# Substitutions at a nanobody interface with holo-[acyl-carrier-protein] synthase

The target is holo-[acyl-carrier-protein] synthase from Bacillales.

Target sequence: MIIGTGIDLIELDRIEKLLYKKKFIERILTKMEQEAFYNKGSEQRKKEFLAGRFAAKEAYAKATGLGIGQYLSWQDIEILNDGTGKPIINVKADHRIHLSITHTKKYAAATVTIESLSG

Starting nanobody, numbered sequentially along the chain: QVQLQESGGGLVQAGDSLRLSCTTSGSISDIFGMGWFRQAPGEEREFGASIDFDGSTNYADSVKGRFTISRDNAKNTVYLQMNSLKAEDTAVYYCAARLGPRPFTVDNYHYWGQGTQVTVSS

Predicted starting complex, target first:
């Protein structure tokens, strides 16, 4: 049963201004995500990665209905890639999470759908 | 949850100064920026000033040069110093918090205080 959906869109030029703000990177990304971020080969790829993760975490927060705050921090949401390179949300929740991330030259967007496992 | 509480509002004469305070509590580590909005009777809430996590500030044209936003991190408090007040500055002033690098519009602020009344008489 679908219990929530969320969508988010962020302009890449807003993220571009933050690529070298270490406090922002450390706030939004987990340590494993930071490793992936710093390993990107270009500023464009870093921008797309950070923007995509930001949009995905916002979309997830919207899908839960909690928002980022007391019950859900940026650090509680970790997005890793599976063996095929597909992004997967790793969160402490007893739900199935469906995530899709895309970008253009100007925007990153993410959608999240949360399914309840018959519980 | 982030909780915001304004103080310092009141009745003043045109030309006077007034300082508003906004104290934050709760899960404040996730806040990207703090801001002040105001709402005159019968009007929409409008952006006044912001201060972001890195100390960057922004002002609406209507208050630029007269209002100054500042922050005391030790007290988790943001201040709005309002100088050269005019009758058109009469409004309820709201403290607000946003969580990301978004435009300074009402729908990008996730947490709001209850507001404090500022009345400027001529």
């Amino acid at each position: 049963m679908i219990i929530g959906t969320g969508i988010d869109l962020i302009e890449l030029d807003r993220i571009e201004k933050l690529l070298y703000k270490k406090k922002f990177i450390e706030r939004i990304l987990t340590k494993m995500e930071q490793e992936a971020f710093y390993n990107k080969g270009s500023e464009q790829r870093k921008k797309e990665f950070l923007a995509g993760r930001f949009a995905a975490k916002e979309a997830y927060a919207k899908a839960t209905g909690l928002g980022i705050g007391q019950y859900l921090s940026w650090q509680d949401i970790e997005i890793l890639n599976d063996g095929t390179g597909k992004p997967i949300i790793n969160v402490k929740a007893d739900h199935r999470i469906h995530l899709s991330i895309t970008h253009t030259k100007k925007y990153a967007a993410a959608t999240v759908t949360i399914e309840s496992l018959s519980g | 949850q982030v909780q915001l509480q304004e103080s310092g509002g009141g009745l003043v004469q045109a030309g006077d100064s007034l300082r508003l305070s906004c104290t934050t509590s709760g899960s404040i580590s996730d806040i990207f920026g703090m801001g002040w909005f105001r709402q005159a009777p019968g009007e929409e809430r409008e952006f006044g000033a912001s201060i972001d996590f890195d100390g960057s500030t922004n002002y609406a044209d209507s208050v630029k040069g007269r209002f100054t936003i500042s922050r005391d991190n030790a007290k988790n408090t943001v201040y709005l110093q309002m100088n050269s007040l005019k009758a058109e500055d009469t409004a309820v002033y709201y403290c607000a918090a946003r969580l990301g690098p978004r435009p300074f519009t009402v729908d990008n602020y996730h947490y709001w205080g209850q507001g404090t009344q500022v009345t400027v008489s001529s």

Every structure and outcome here reflects how a prediction model sees the interface, and none is a laboratory measurement.

## The CDR loops against the target's helices and strand

The first variant combines F53K in CDR2 with R102L in CDR3 and underperforms the starting design in silico. In that parent, the binder's Phe53 lies against target Leu18, Lys21, Lys23, Phe24 and Arg27, while Arg102 forms salt bridges with target Asp8 and Glu58. The variant cannot be placed reliably. Lysine would bring positive charge to a basic patch and leucine cannot pair with acids, so either could be responsible.

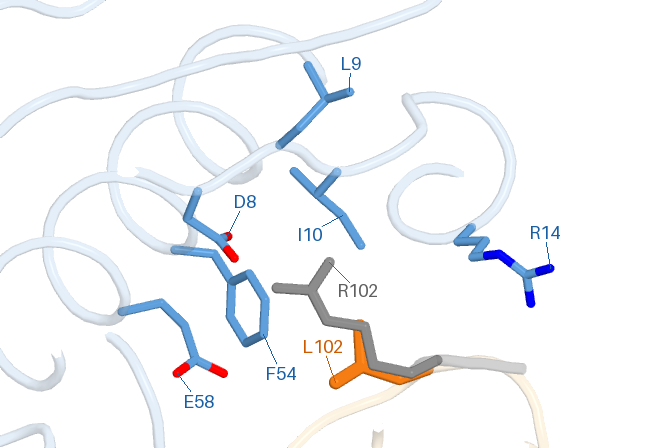
R102L, overlaid on the parent's pose near target Asp8, Ile10 and Glu58, with the old side chain gray, the new one orange and target residues blue. Here and below, any dashes link polar atoms that lie close in one sampled model; the text counts only contacts that most of the models share.

F53L with P103T in CDR3 is predicted to destabilize the complex. Leucine keeps position 53 hydrophobic but lacks the broad ring, and threonine loosens the backbone where Pro103 rests on target Arg14. No dependable pose emerges to separate these effects.

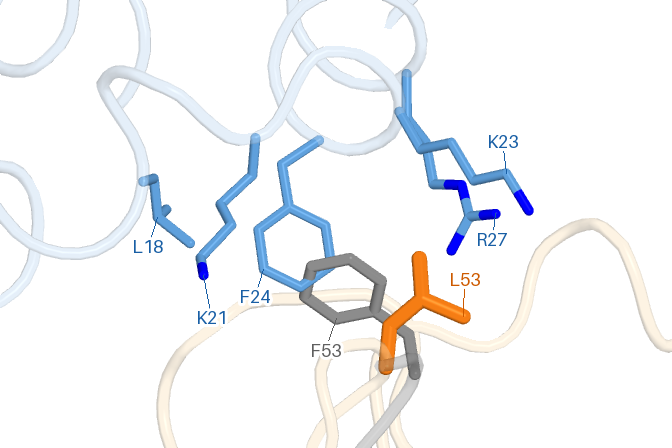
F53L beside target Leu18, Lys21, Lys23, Phe24 and Arg27.

Pairing S27N in CDR1 with D54P in CDR2 gives a variant that underperforms in silico. The parent's Ser27 only grazes target Gly69 and Gln70, whereas Asp54 forms a salt bridge with target Lys21. Proline removes that charge and may distort the loop, though the variant's placement is too uncertain to tell.

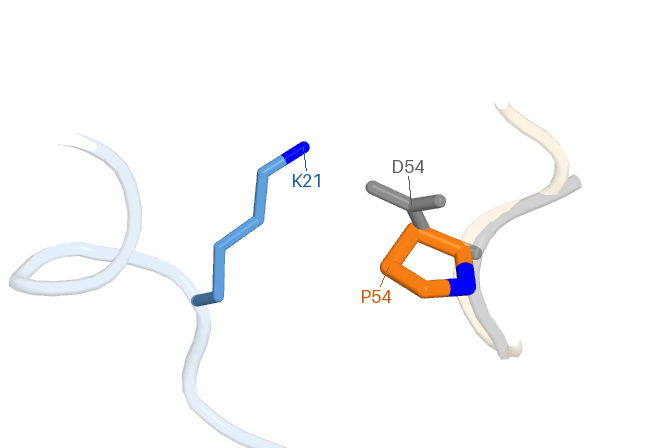
D54P, overlaid on the parent's pose near target Lys21.

D30L in CDR1, together with F53R, is expected to destabilize the complex. The parent's Asp30 hydrogen-bonds to target Ser73 and lies against Ile68 and Trp74. Leucine cannot make that bond, and arginine at 53 would face the target's lysines and Arg27. Again, the model settles on no arrangement.

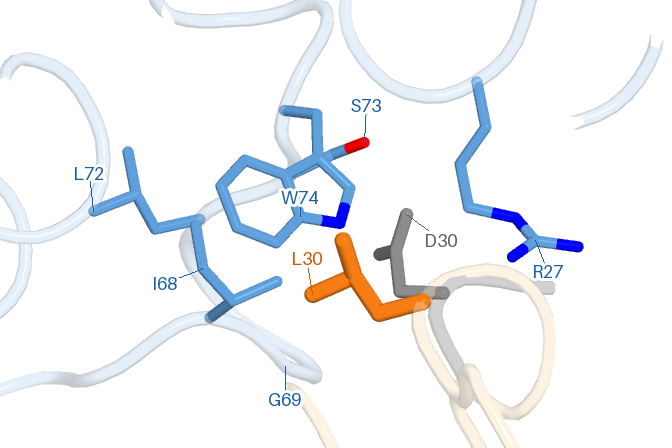
D30L, overlaid on the parent's pose near target Ile68, Ser73 and Trp74.

The CDR1 pair S27N and F32D also underperforms in silico and yields no trustworthy pose. The parent's Phe32 contacts target Leu18 and Phe24, a nonpolar surface where a carboxylate would be costly to bury. Since S27N has appeared only with a partner, its own effect is unknown.

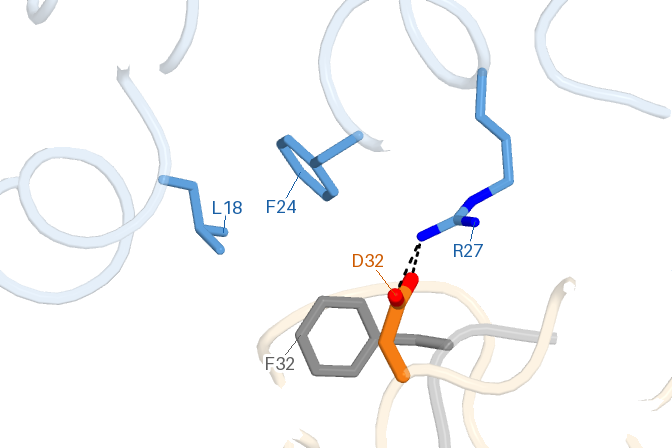
F32D beside target Leu18, Phe24 and Arg27.

## The periphery of the interface

With S56G in CDR2 and Y109I in CDR3, the variant outperforms the parent in silico and replaces it. Neither position holds a persistent target contact before or after, but the nanobody shifts. Its Asp30 leaves target Ile68, Ser73 and Trp74 and joins Ile31 against target Lys21, while framework Gln1 hydrogen-bonds to the backbone of target Gly69. The benefit may come indirectly, through loop shape.

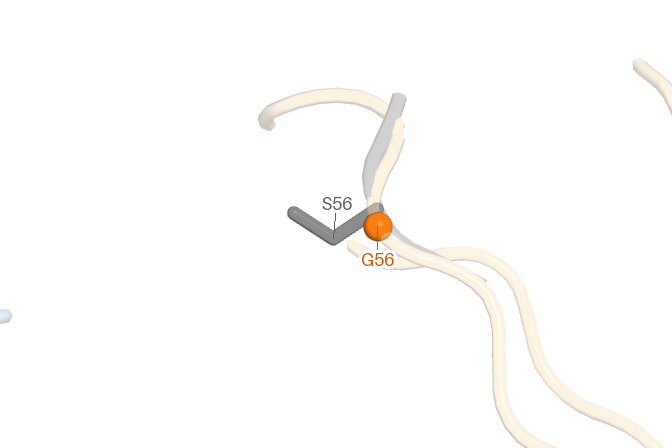
S56G, with the old binder overlaid on the new pose and no target residue close enough to draw.

S29L in CDR1 and H110N in CDR3 are predicted to stabilize the complex greatly, and both are carried forward. Ser29 only brushes target Lys23, and Leu29 makes no lasting contact. His110 hydrogen-bonds to target Glu58 and lies against Ile68 and Trp74; the smaller Asn110 stays on Trp74 and bonds to the Ile68 backbone instead.

Elsewhere, the binder's Asp30 gains a salt bridge with target Lys23, and Ile31 reaches target Arg27 as Leu99 leaves it. The hydrogen bond from Gln1 moves to the target's Gln70 backbone. A better seating of both loops is plausible, but neither substitution can be credited alone.

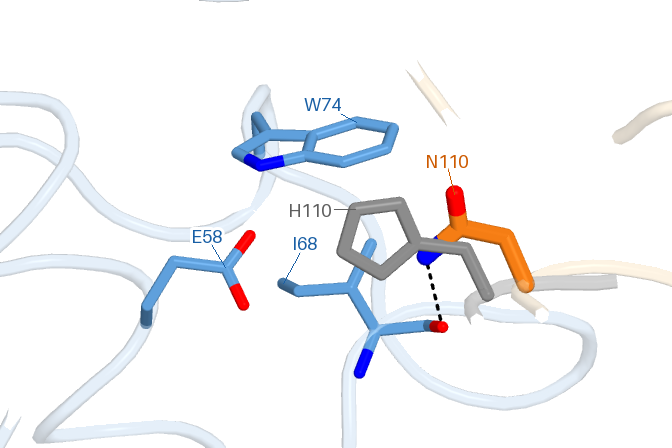
H110N beside target Glu58, Ile68 and Trp74.

F32Y with P103S underperforms by a wide margin in silico. In this parent, the binder's Phe32 sits against target Arg27 and Trp74, but Tyr32 hardly reaches Arg27, and Ser103 retains little of proline's contact with target Arg14. Asn110 also leaves Trp74, and a salt bridge gained between Arg102 and target Glu58 does not compensate. The added hydroxyl may fit poorly, or CDR3 may need proline's rigidity.

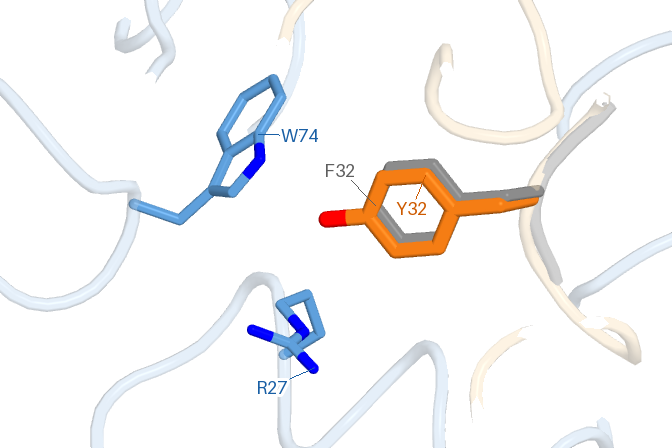
F32Y beside target Arg27 and Trp74.

For D30Y with P103G, the prediction is a strongly destabilized complex with no well-defined pose. Tyrosine puts a bulky, neutral ring where the binder's Asp30 pairs with target Lys23. Glycine removes the proline ring from target Arg14 and probably makes CDR3 more flexible.

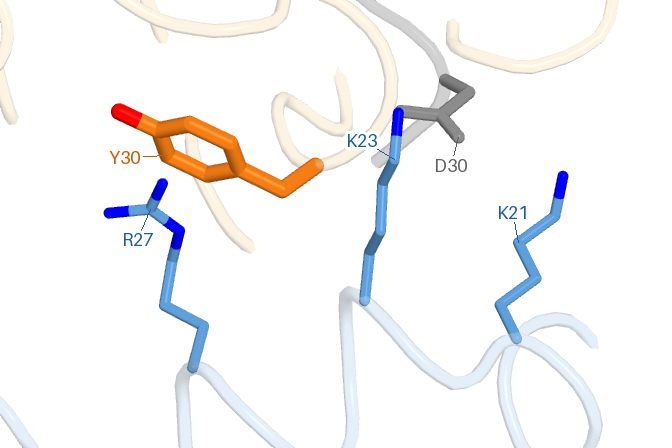
D30Y, overlaid on the parent's pose near target Lys21, Lys23 and Arg27.

G33N in CDR1 and R98V in CDR3 together outperform the parent in silico, and this variant becomes the new parent. Neither position engages the target consistently in either form, although the neighboring Leu99 regains contact with target Arg27. The substitutions may support the loops from behind, but the contacts explain little of the gain.

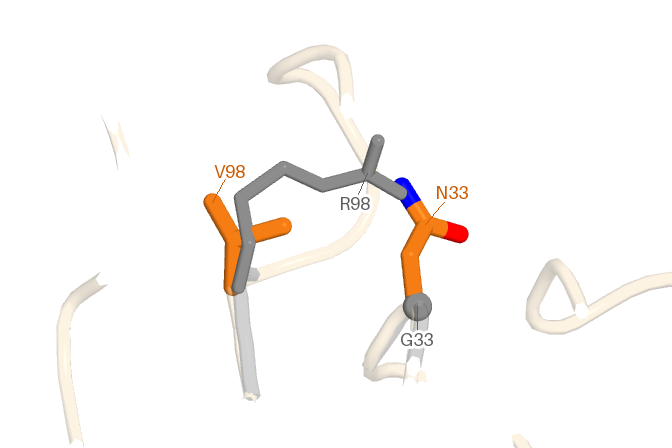
R98V and G33N, with no target residue close enough to draw.

## CDR1 and the basic patch around target Lys23

The adjacent CDR1 substitutions S27T and I28T are predicted to destabilize the complex. The parent's Ser27 hydrogen-bonds to target Lys23, whereas Thr27 merely grazes Arg27; position 28 stays marginal, moving from Arg27 to Lys23. The binder's Asp30 loses its bonds to target Lys21 and Lys23, and Phe32 leaves target Trp74. Threonine keeps a hydroxyl at 27, so altered loop geometry is the likelier cause.

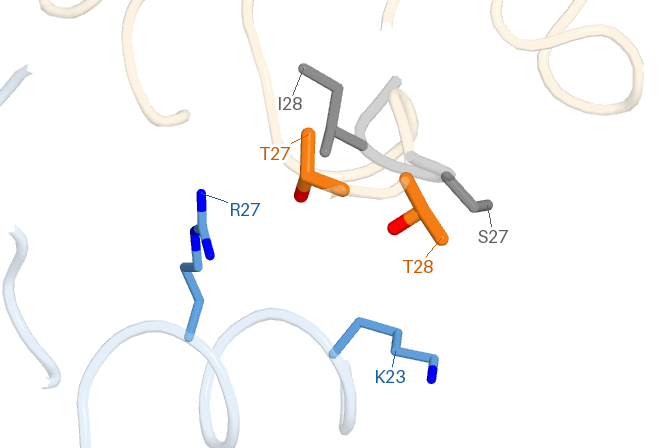
S27T and I28T near target Lys23 and Arg27, with the old binder overlaid on the new pose.

A variant carrying S27G and F32M underperforms in silico. Gly27 still bonds to target Lys23 through its backbone, but Met32 keeps neither of phenylalanine's contacts with target Arg27 and Trp74. The binder's Leu99 and Asn110 also leave those residues, and Asp30 loses its salt bridge, although Pro103 settles onto target Arg14. A flexible hydrophobic chain seems a poor replacement for the flat ring.

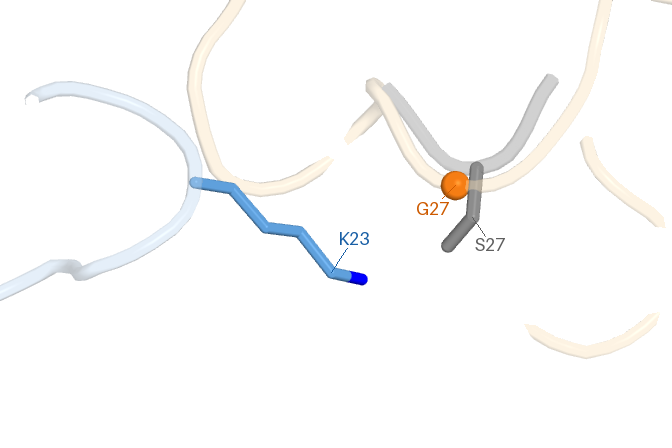
S27G beside target Lys23.

Combining F32I with Y111K in CDR3 is expected to destabilize the complex severely. Ile32 makes no sustained contact, and Lys111 only skims target Gln70, whereas Tyr111 lies on Gly69. The binder's Ser27 loses its bond to target Lys23, and Phe53 leaves Lys21. Asp30 trades its backbone bond to Lys21 for a salt bridge, and Pro101 and Pro103 gain contact with target Arg14, but these changes apparently cannot offset the loss of the aromatic rings.

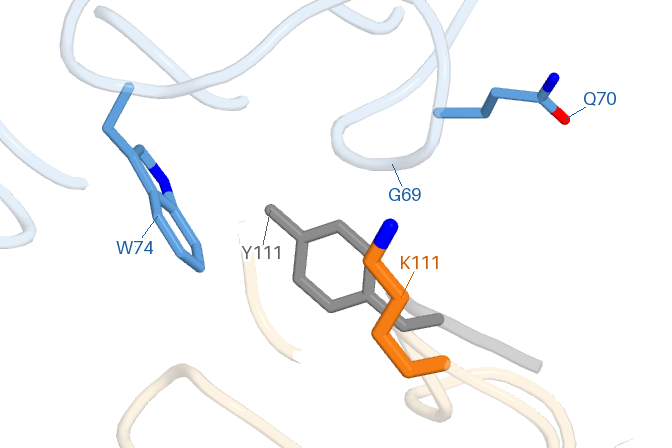
Y111K beside target Gly69, Gln70 and Trp74.

I31A in CDR1 with D107A in CDR3 underperforms sharply in silico. The parent's Ile31 fits among target Lys21, Lys23, Phe24 and Arg27, whose long basic side chains offer nonpolar stems as well as charge. Alanine reaches only Phe24, while Asp30 loses its bonds to the lysines and Leu99 leaves Arg27. Position 107 has no regular contact either way, so the truncation at 31 is the likelier cause, though an indirect role for Asp107 remains possible.

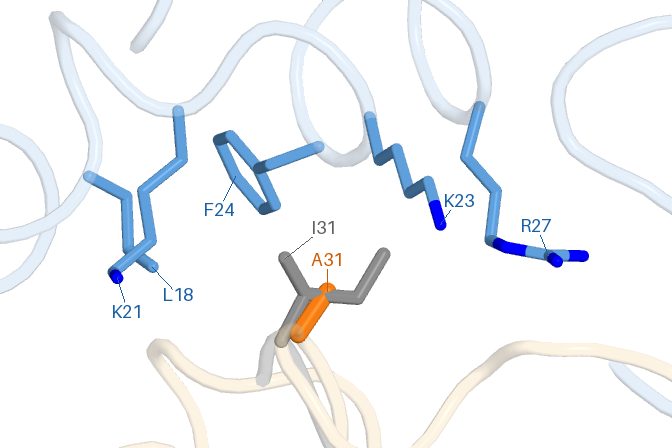
I31A beside target Leu18, Lys21, Lys23, Phe24 and Arg27.

## The CDR3 flanks and the target's charged residues

S27E with P103E performs on a par with the parent in silico and is not retained. Glu27 turns the hydrogen bond with target Lys23 into a salt bridge, and Glu103 lies against and pairs with target Arg14, which this parent's proline scarcely reaches. Exposed ion pairs may only repay the cost of shedding water and ordering long side chains. Proline at 103 is evidently replaceable in this context.

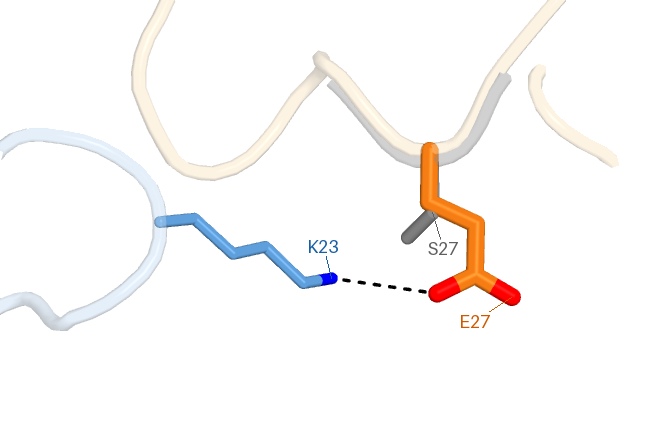
S27E beside target Lys23.

The CDR3 substitutions P103L and Y111H are predicted to destabilize the complex. Leu103 makes fuller contact with target Arg14, and His111 keeps tyrosine's place on Gly69, so the cost seems to lie elsewhere. The binder's Arg102 leaves target Ile10 and gains a salt bridge with Glu58, but comes close to the like-charged Lys62. Phe32 and Leu99 also lose target Trp74 and Arg27, respectively.

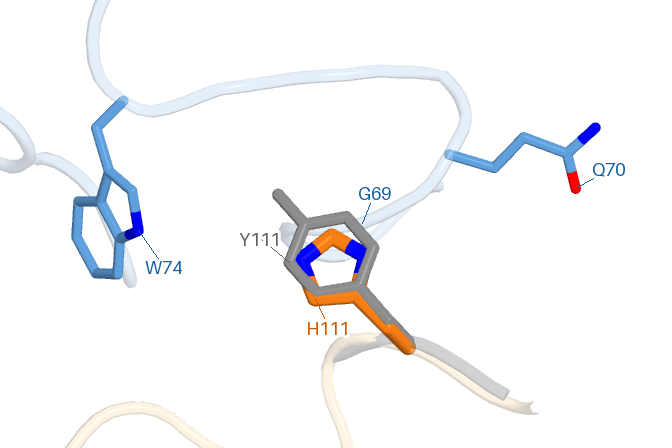
Y111H beside target Gly69, Gln70 and Trp74.

D30Q with F53Y leaves predicted stability essentially unchanged, and the parent is kept. Tyr53 preserves phenylalanine's contacts with target Leu18 and Lys21, consistent with a preference for an aromatic ring. Gln30 gives up aspartate's backbone bond to Lys21 and salt bridge with Lys23. Those bonds therefore appear dispensable, unless tyrosine masks their loss.

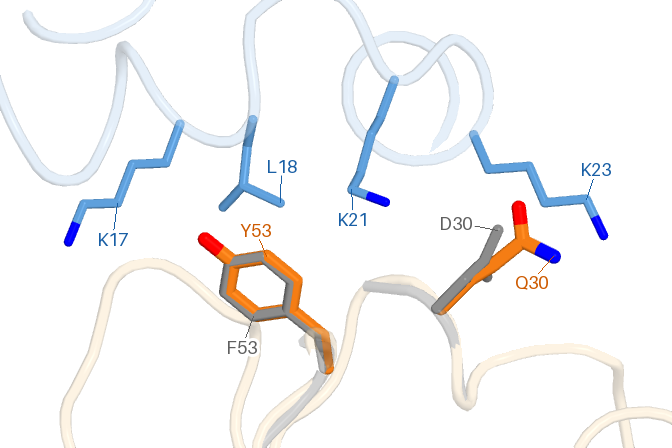
F53Y and D30Q near target Lys17, Leu18, Lys21 and Lys23.

D30S with R102Y heavily underperforms the parent in silico. Ser30 loses the same bonds as Gln30. Tyr102 stays against target Ile10 and Phe54 and reaches Glu58, but exchanges the Asp8 salt bridge for a hydrogen bond and drops the bond to the Leu9 backbone. The binder's Leu99 loses target Arg27 and gains Phe54. Because similar losses at 30 are tolerated with glutamine, the missing arginine is the stronger suspect.

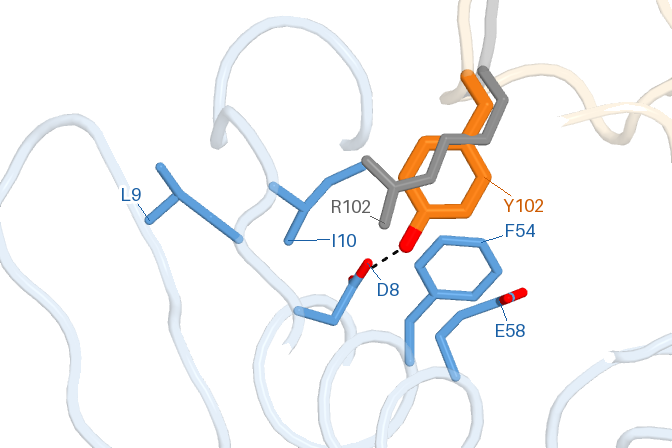
R102Y beside target Asp8, Leu9, Ile10, Phe54 and Glu58.

## What the target asks of a binder

The best design carries S29L, G33N, S56G, R98V, Y109I and H110N. It far outperforms the starting nanobody in silico, and its interface is predicted with confidence.

Final sequence: QVQLQESGGGLVQAGDSLRLSCTTSGSILDIFNMGWFRQAPGEEREFGASIDFDGGTNYADSVKGRFTISRDNAKNTVYLQMNSLKAEDTAVYYCAAVLGPRPFTVDNINYWGQGTQVTVSS

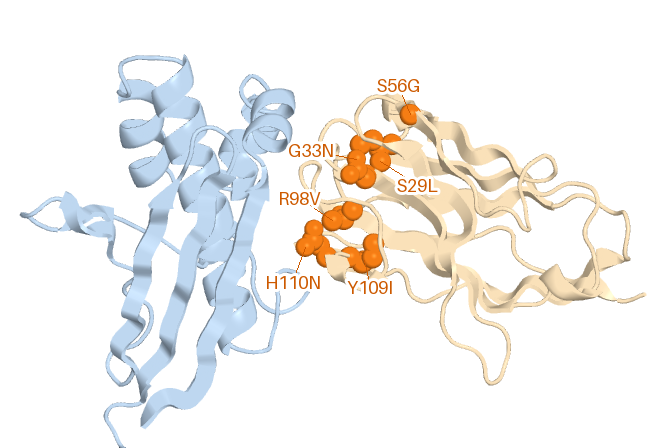
The final complex, with the target pale blue, the binder pale orange and side chains that differ from the start as orange spheres.

The predictions favor a hydrophobic center built from CDR1 and CDR3. The binder's Ile31 fills the space between target Phe24 and the surrounding basic side chains, and Phe32 meets Arg27 and Trp74. Leu99 covers target Phe24, Arg27, Ile28 and Trp74, while Pro101 lies on Ile15, Leu18, Phe24 and Phe54. Neither Leu99 nor Pro101 is varied, so their importance is inferred from contacts alone.

Around this center, the predictions favor arginine at binder position 102 for target Asp8 and the Leu9 backbone, phenylalanine or tyrosine at 53 for Leu18 and Lys21, asparagine at 110 for the Ile68 backbone, and tyrosine at 111 over Gly69. Near the target's lysines, serine or glutamate suits position 27, and aspartate or glutamine suits 30. Proline or glutamate serves at 103, beside target Arg14. Among the retained substitutions, only H110N contacts the target steadily, so the residues supporting the loops also deserve attention.

The predictions argue against shrinking Ile31, replacing Phe32 or Arg102, and placing positive charge at 53, while extra salt bridges at the rim bring no evident gain. Because every variant changes two positions, these preferences remain inferences from paired substitutions.